Editing a minibinder against a SpoVT-AbrB domain-containing protein

The target is a SpoVT-AbrB domain-containing protein from Thermoprotei.

Target sequence: MSLSFVGRVDFKGRITIPLPIRDLLGIYEGATVMIYADLDERSIKIKPVQPMGVLTKISRECGERSCIGELIARLEKLEGFKDLVEIRCTRNLKGYKCYAIALISQQYIEKLKSGEGYTIEILK

Starting binder sequence: DESGFSARELAALRRIARRRARRLARLDGDPEAEEEVTNFLLRRLAAILNSKDPDTFALLELSAERDPEDAATLRALIRERLRQ

Structure prediction before any mutation:
Amino acid sequence: MSLSFVGRVDFKGRITIPLPIRDLLGIYEGATVMIYADLDERSIKIKPVQPMGVLTKISRECGERSCIGELIARLEKLEGFKDLVEIRCTRNLKGYKCYAIALISQQYIEKLKSGEGYTIEILK
Amino acid sequence: DESGFSARELAALRRIARRRARRLARLDGDPEAEEEVTNFLLRRLAAILNSKDPDTFALLELSAERDPEDAATLRALIRERLRQ
Repeated sequence: MSLSFVGRVDFKGRITIPLPIRDLLGIYEGATVMIYADLDERSIKIKPVQPMGVLTKISRECGERSCIGELIARLEKLEGFKDLVEIRCTRNLKGYKCYAIALISQQYIEKLKSGEGYTIEILK
Repeated sequence: DESGFSARELAALRRIARRRARRLARLDGDPEAEEEVTNFLLRRLAAILNSKDPDTFALLELSAERDPEDAATLRALIRERLRQ
């Protein structure tokens, strides 16, 4: 690709990313980017942050004791796990219920299945 | 994992992980469960910082805005890993 442009850095250190580059890379108003310095090449790389994943609730009913350790072990084995948003265990009259809300990469969502005592629920 | 971090860095990461565990978790005051969540979050932070994956660094940096007490420390850890 030989797409190139000339830009100017202003007094605050800002530069405009040319519109054709923004369109090509899907960088729109409000997008978050990571900015890297490559000192060997004396260059700057700008990469869009991949949007989220899908919020997913993973839950299990436990007996008279919390099953948080088993839930954590399950999370560590999930393909596509990106981040933990919430984790809760609460006790009611029938025992403990535990759940986690995790951010999971889109490409792995269809591989997630309820089973082994866990309920998987995709949240929108 | 925890490899590649000094004892000072690991202590800082554990403090961040514990503060996050207290914010993210509702565990009926169970200190053993809180410690398990803290250890999980510590492992996640270490793995992210060692991966040098820009997408996960960006998510980590955005998350620092929700933890102002740790934001400067977390950003410094990110910068040090990028320098290496």

Every structure and binding change described here is a computational prediction, not an experimental observation.

1. Would I be glad or sorry to have ordered the binder edit F40H? Probably sorry; predicted binding gets worse. F40, on the binder's second helix, lies against the target's I72, L75, E76, F81 and L84. Histidine loses L75 and hydrogen-bonds to E76, while binder D30 and E32 gain salt bridges with target R65. These gains apparently cannot offset a polar ring in a mostly hydrophobic patch. The starting design remains the parent, the one on which further edits are made.

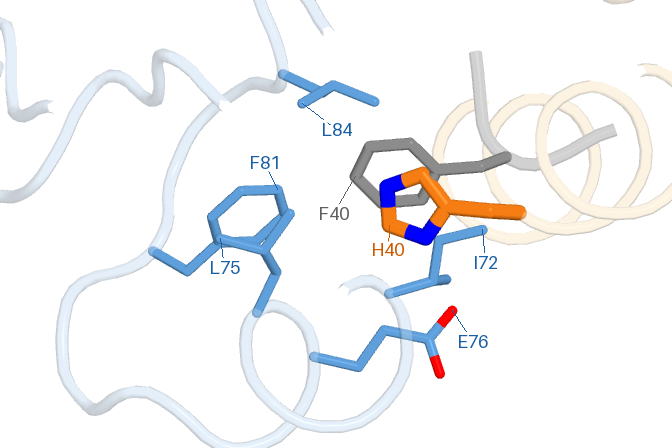
F40H is shown with the old side chain in gray, the new one in orange, and target I72, L75, E76, F81 and L84 in blue. The close-ups each come from a single predicted structure, whose polar contacts are dashed; a bond that most other predictions lack is treated as absent in the text.

2. Is T56D a gain or a loss for binding? A gain, as modelled. T56, on the binder's third helix, has no lasting contact with the target, whereas aspartate forms a salt bridge with target K82. The neighboring binder residue D55 also pairs with target K47. A negative charge seems to suit these lysines, and this design becomes the parent.

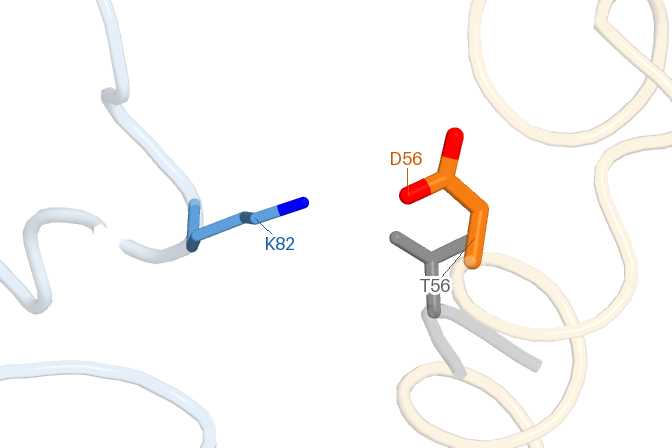
T56D is shown beside target K82.

3. Up, down or flat: how do A33V and V37L together affect binding? Down, by prediction. On the binder's second helix, V33 sits more firmly against target I68 than alanine does, while L37 trades target I68 and I87 for I72. Binder R26 loses its backbone hydrogen bonds to target I87 and C89. The added bulk may push that loop out of place, though neither edit can be singled out. The parent stays.

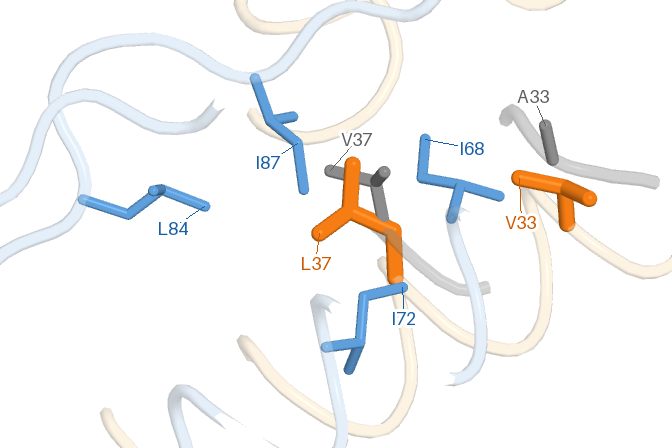
A33V and V37L are shown with target I68, I72, L84 and I87.

4. Is the effect of R26K on affinity positive, negative or null? Essentially null, as computed. In the loop after the binder's first helix, either residue rests against target R88 and makes backbone hydrogen bonds to I87 and C89. Those bonds use main-chain atoms, which probably explains why a similar side chain serves. The parent keeps R26.

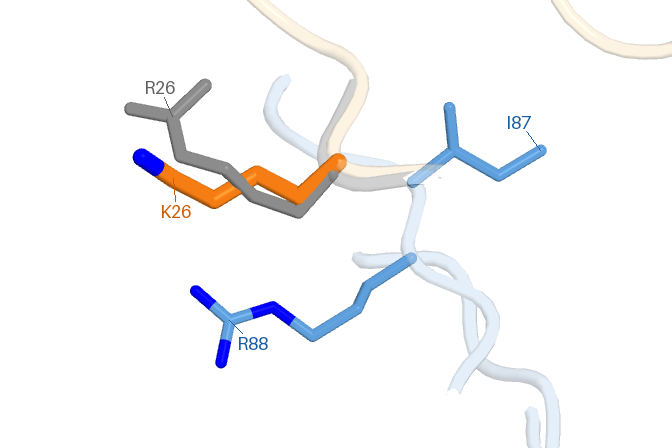
R26K is shown with target I87 and R88.

5. Which direction does binding move with V37Y and F40Y? Sharply downward, in the prediction. In the parent, V37 touches target I68 and I87, and F40 covers the patch around target I72 and F81. The edited binder cannot be placed reliably, so its contacts are unknown. The bulky, hydroxyl-bearing rings may fit this hydrophobic surface poorly, but their effects cannot be separated. Both edits are dropped.

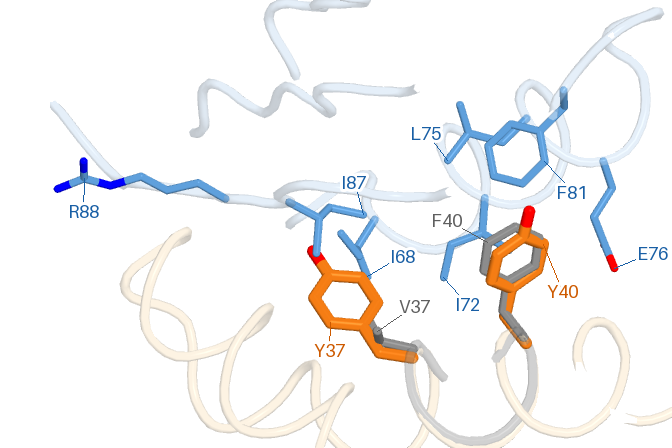
V37Y and F40Y are laid onto the parent's pose, with target I68, I72, L75, E76, F81, I87 and R88.

6. Which label fits A25Y: beneficial, detrimental or neutral? Detrimental to predicted binding. A25, in the binder's loop, only grazes target I87. Tyrosine lies against target L84, E86 and I87 and hydrogen-bonds to the L84 backbone. However, binder L24 loses its contacts with L84 and V85 and its backbone bond to I87. The ring seems to win its place at its neighbor's expense, and the parent keeps A25.

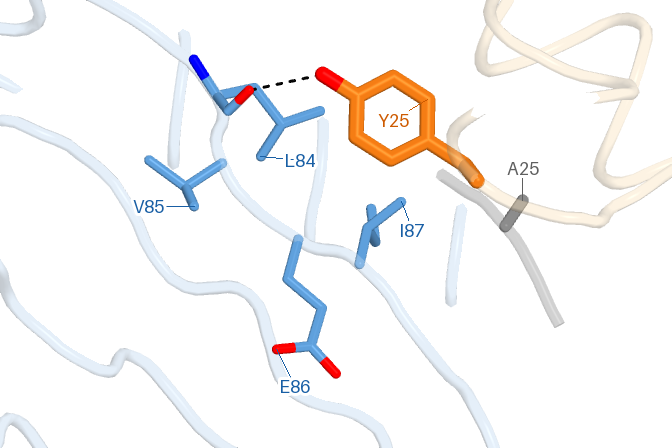
A25Y is shown with target L84, V85, E86 and I87, with the parent laid onto the new pose.

7. Would I be glad or sorry to have ordered E36Q? Neither; expected binding is about unchanged. E36, on the binder's second helix, hydrogen-bonds to the backbone of target G69. Glutamine gives up that bond and only brushes target I68, G69 and I72, which suggests the bond contributes little. The edit is not carried forward.

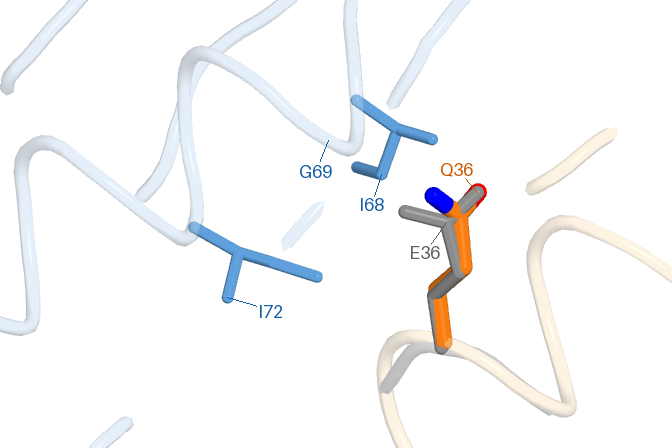
E36Q is shown with target I68, G69 and I72.

8. Is the design with L24M and R44Q a gain or a loss for binding? Seemingly neither; the prediction is a wash. On the binder's first helix, M24 keeps leucine's contacts with target L84 and V85 and the backbone bond to I87. On the second, Q44 rests against target F81 as arginine does. Both replacements appear to do the same job as the originals, and the parent stays.

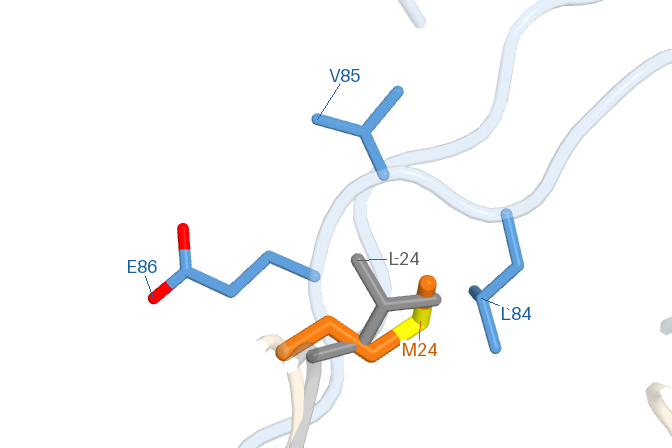
L24M is shown with target L84, V85 and E86.

9. Up, down or flat: how do A33L and F40M together affect binding? About flat, as modelled. Binder L33, like alanine, makes only glancing contact. M40 loses target L75 but holds I72, E76, F81 and L84. Elsewhere, binder D30 gains a salt bridge with target R65, and binder V37 loses target I87. Methionine's nonpolar chain may stand in for phenylalanine better than histidine does, although the paired edits could be offsetting each other. Neither is kept.

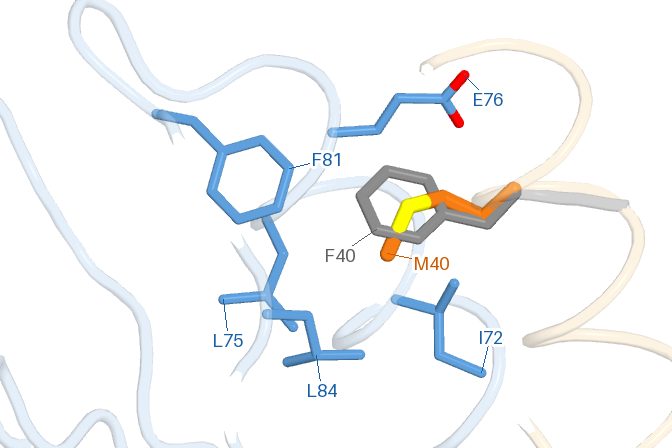
F40M is shown with target I72, L75, E76, F81 and L84.

10. Is the joint effect of R43M and D56M on affinity positive, negative or null? Negative, by prediction. Binder R43, on the second helix, forms a salt bridge with target E76, and binder D56 forms one with target K82. Neither methionine finds a stable contact, and the bridge from binder D55 to target K47 also goes. Lost charge pairing is the likely cause, consistent with design 2, though the share due to R43M is unknown. The parent stays.

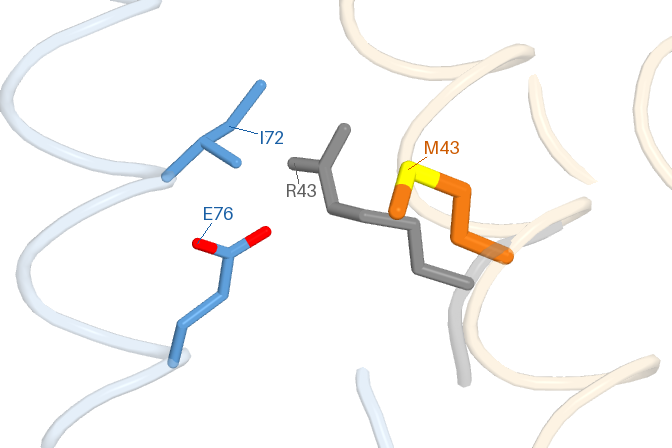
R43M is shown with target I72 and E76.

11. Which direction does binding move with F40W? Far downward, as computed. Like histidine, tryptophan hydrogen-bonds to target E76 and loses L75 while keeping I72, F81 and L84. Binder V37 also leaves target I87. Design 9 tolerates both losses, so the contacts alone do not explain the drop. The larger, rigid ring with its polar NH may fit poorly, and the parent keeps F40.

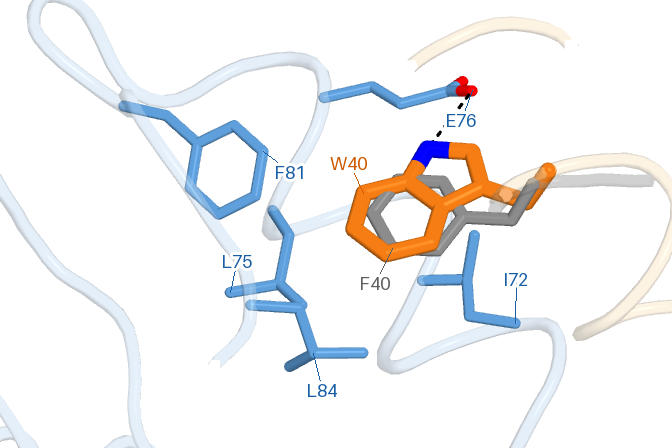
F40W is shown with target I72, L75, E76, F81 and L84, with the parent laid onto the new pose.

12. Which label fits A25Q with R26Q: beneficial, detrimental or neutral? Detrimental to modelled binding. Binder Q25 only skims target I68 and I87. Q26 retains faint contact with target E86 and R88, and the backbone bonds to I87 and C89 are gone. As in design 3, losing this backbone pairing plausibly accounts for the decline, but either edit could be responsible. Both are dropped.

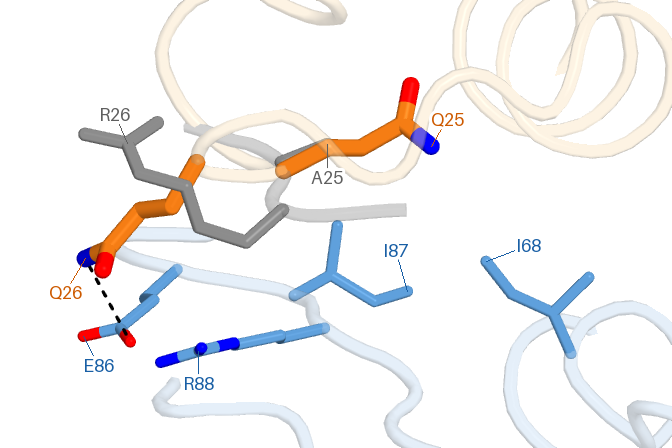
A25Q and R26Q are shown with target I68, E86, I87 and R88.

13. Would I be glad or sorry to have ordered V37W? Probably sorry; predicted binding gets much worse. Binder V37 touches target I68 and I87, and tryptophan reaches L71, I72, L75 and L84 as well. Binder L27 loses target R88 and binder E36 loses target G69, but design 9 tolerates those losses too. The contacts give no clear explanation; the big ring may crowd the patch that F40 already uses. The parent keeps V37.

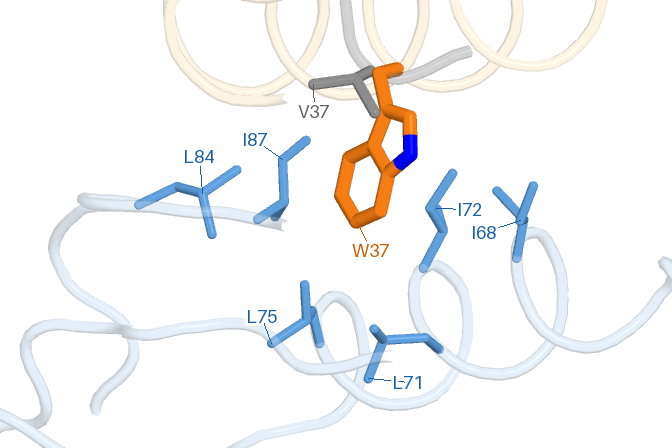
V37W is shown with target I68, L71, I72, L75, L84 and I87.

14. Is L74I a gain or a loss for binding? Seemingly neither, by computation. This position on the binder's fourth helix has no persistent target contact with either side chain. Binder L62 picks up target T32 and V49 without evident benefit. A conservative swap away from the interface probably matters little, and it is not kept.

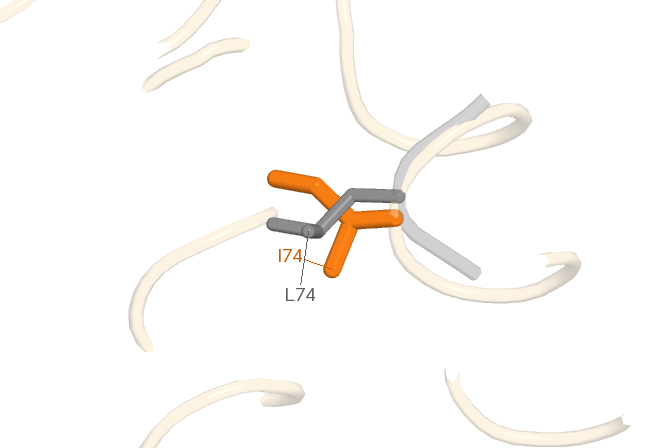
L74I is shown with no target residue near enough to be drawn.

15. Up, down or flat: how does L24W affect binding? Well down, in the prediction. Binder W24 keeps the backbone bond to target I87 but loses leucine's packing against L84 and V85. Binder R66 also gives up its salt bridge with target D83 and contacts V85 instead. Since methionine is tolerated in design 8, tryptophan seems too bulky for this spot. The parent stays.

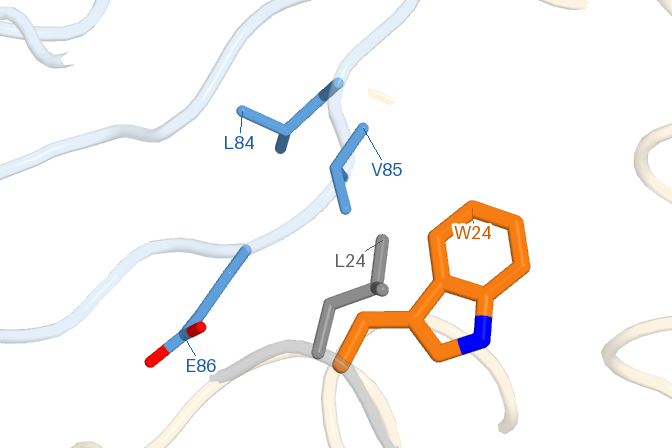
L24W is shown with target L84, V85 and E86.

16. Is the joint effect of E34A and R44H on affinity positive, negative or null? Positive, as predicted. On the binder's second helix, position 34 has no regular target contact before or after. H44 keeps arginine's contact with target F81 and adds a hydrogen bond to the K82 backbone. Binder D30 and E32 gain salt bridges with target R65, and binder A33 settles against target I68, while binder L27 leaves target R88. Histidine's compact ring may help by both packing and bonding, but neither edit is tested alone. Both are kept.

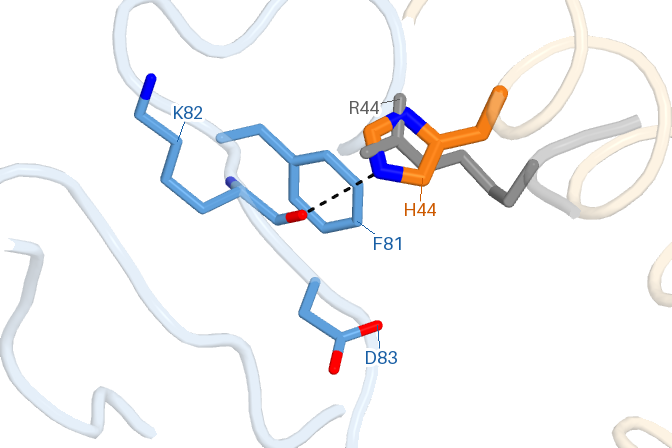
R44H is shown with target F81, K82 and D83.

Design 16 is the best overall, carrying E34A, R44H and T56D. It is predicted to bind far better than the starting design, and its interface is modelled with confidence.

Final binder sequence: DESGFSARELAALRRIARRRARRLARLDGDPEAAEEVTNFLLRHLAAILNSKDPDDFALLELSAERDPEDAATLRALIRERLRQ

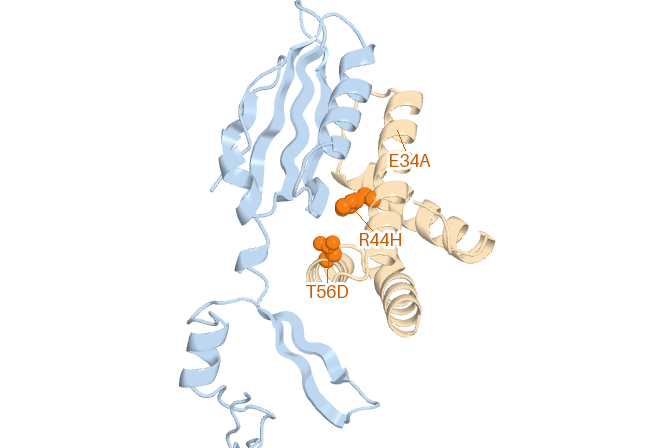
The final complex is shown with the target in pale blue, the binder in pale orange, and the side chains changed by E34A, R44H and T56D as orange spheres.

What does this target want from a binder? The predictions favor hydrophobic side chains of the right size: phenylalanine at binder position 40 against target I72, L75, F81 and L84, valine at 37 against target I87, and leucine at 24 against target L84 and V85. Methionine appears tolerable at 24 and 40, though each is tested alongside another edit. They also favor backbone pairing from binder positions 24 and 26 to the target strand bearing I87 and C89, with a small residue at 25 and arginine or lysine at 26.

Around this core, the predictions favor aspartate at binder position 56, opposite target K82. The best design also pairs binder R43 with target E76, binder R66 with target D83, and binder D30, E32 and E36 with target R65. It places histidine at 44 against target F81, together with alanine at 34.

The predictions argue against tryptophan at binder positions 24, 37 or 40, histidine at 40, tyrosine at 25 or at 37 and 40 together, enlarging 33 and 37 together, and removing the charges at both 43 and 56.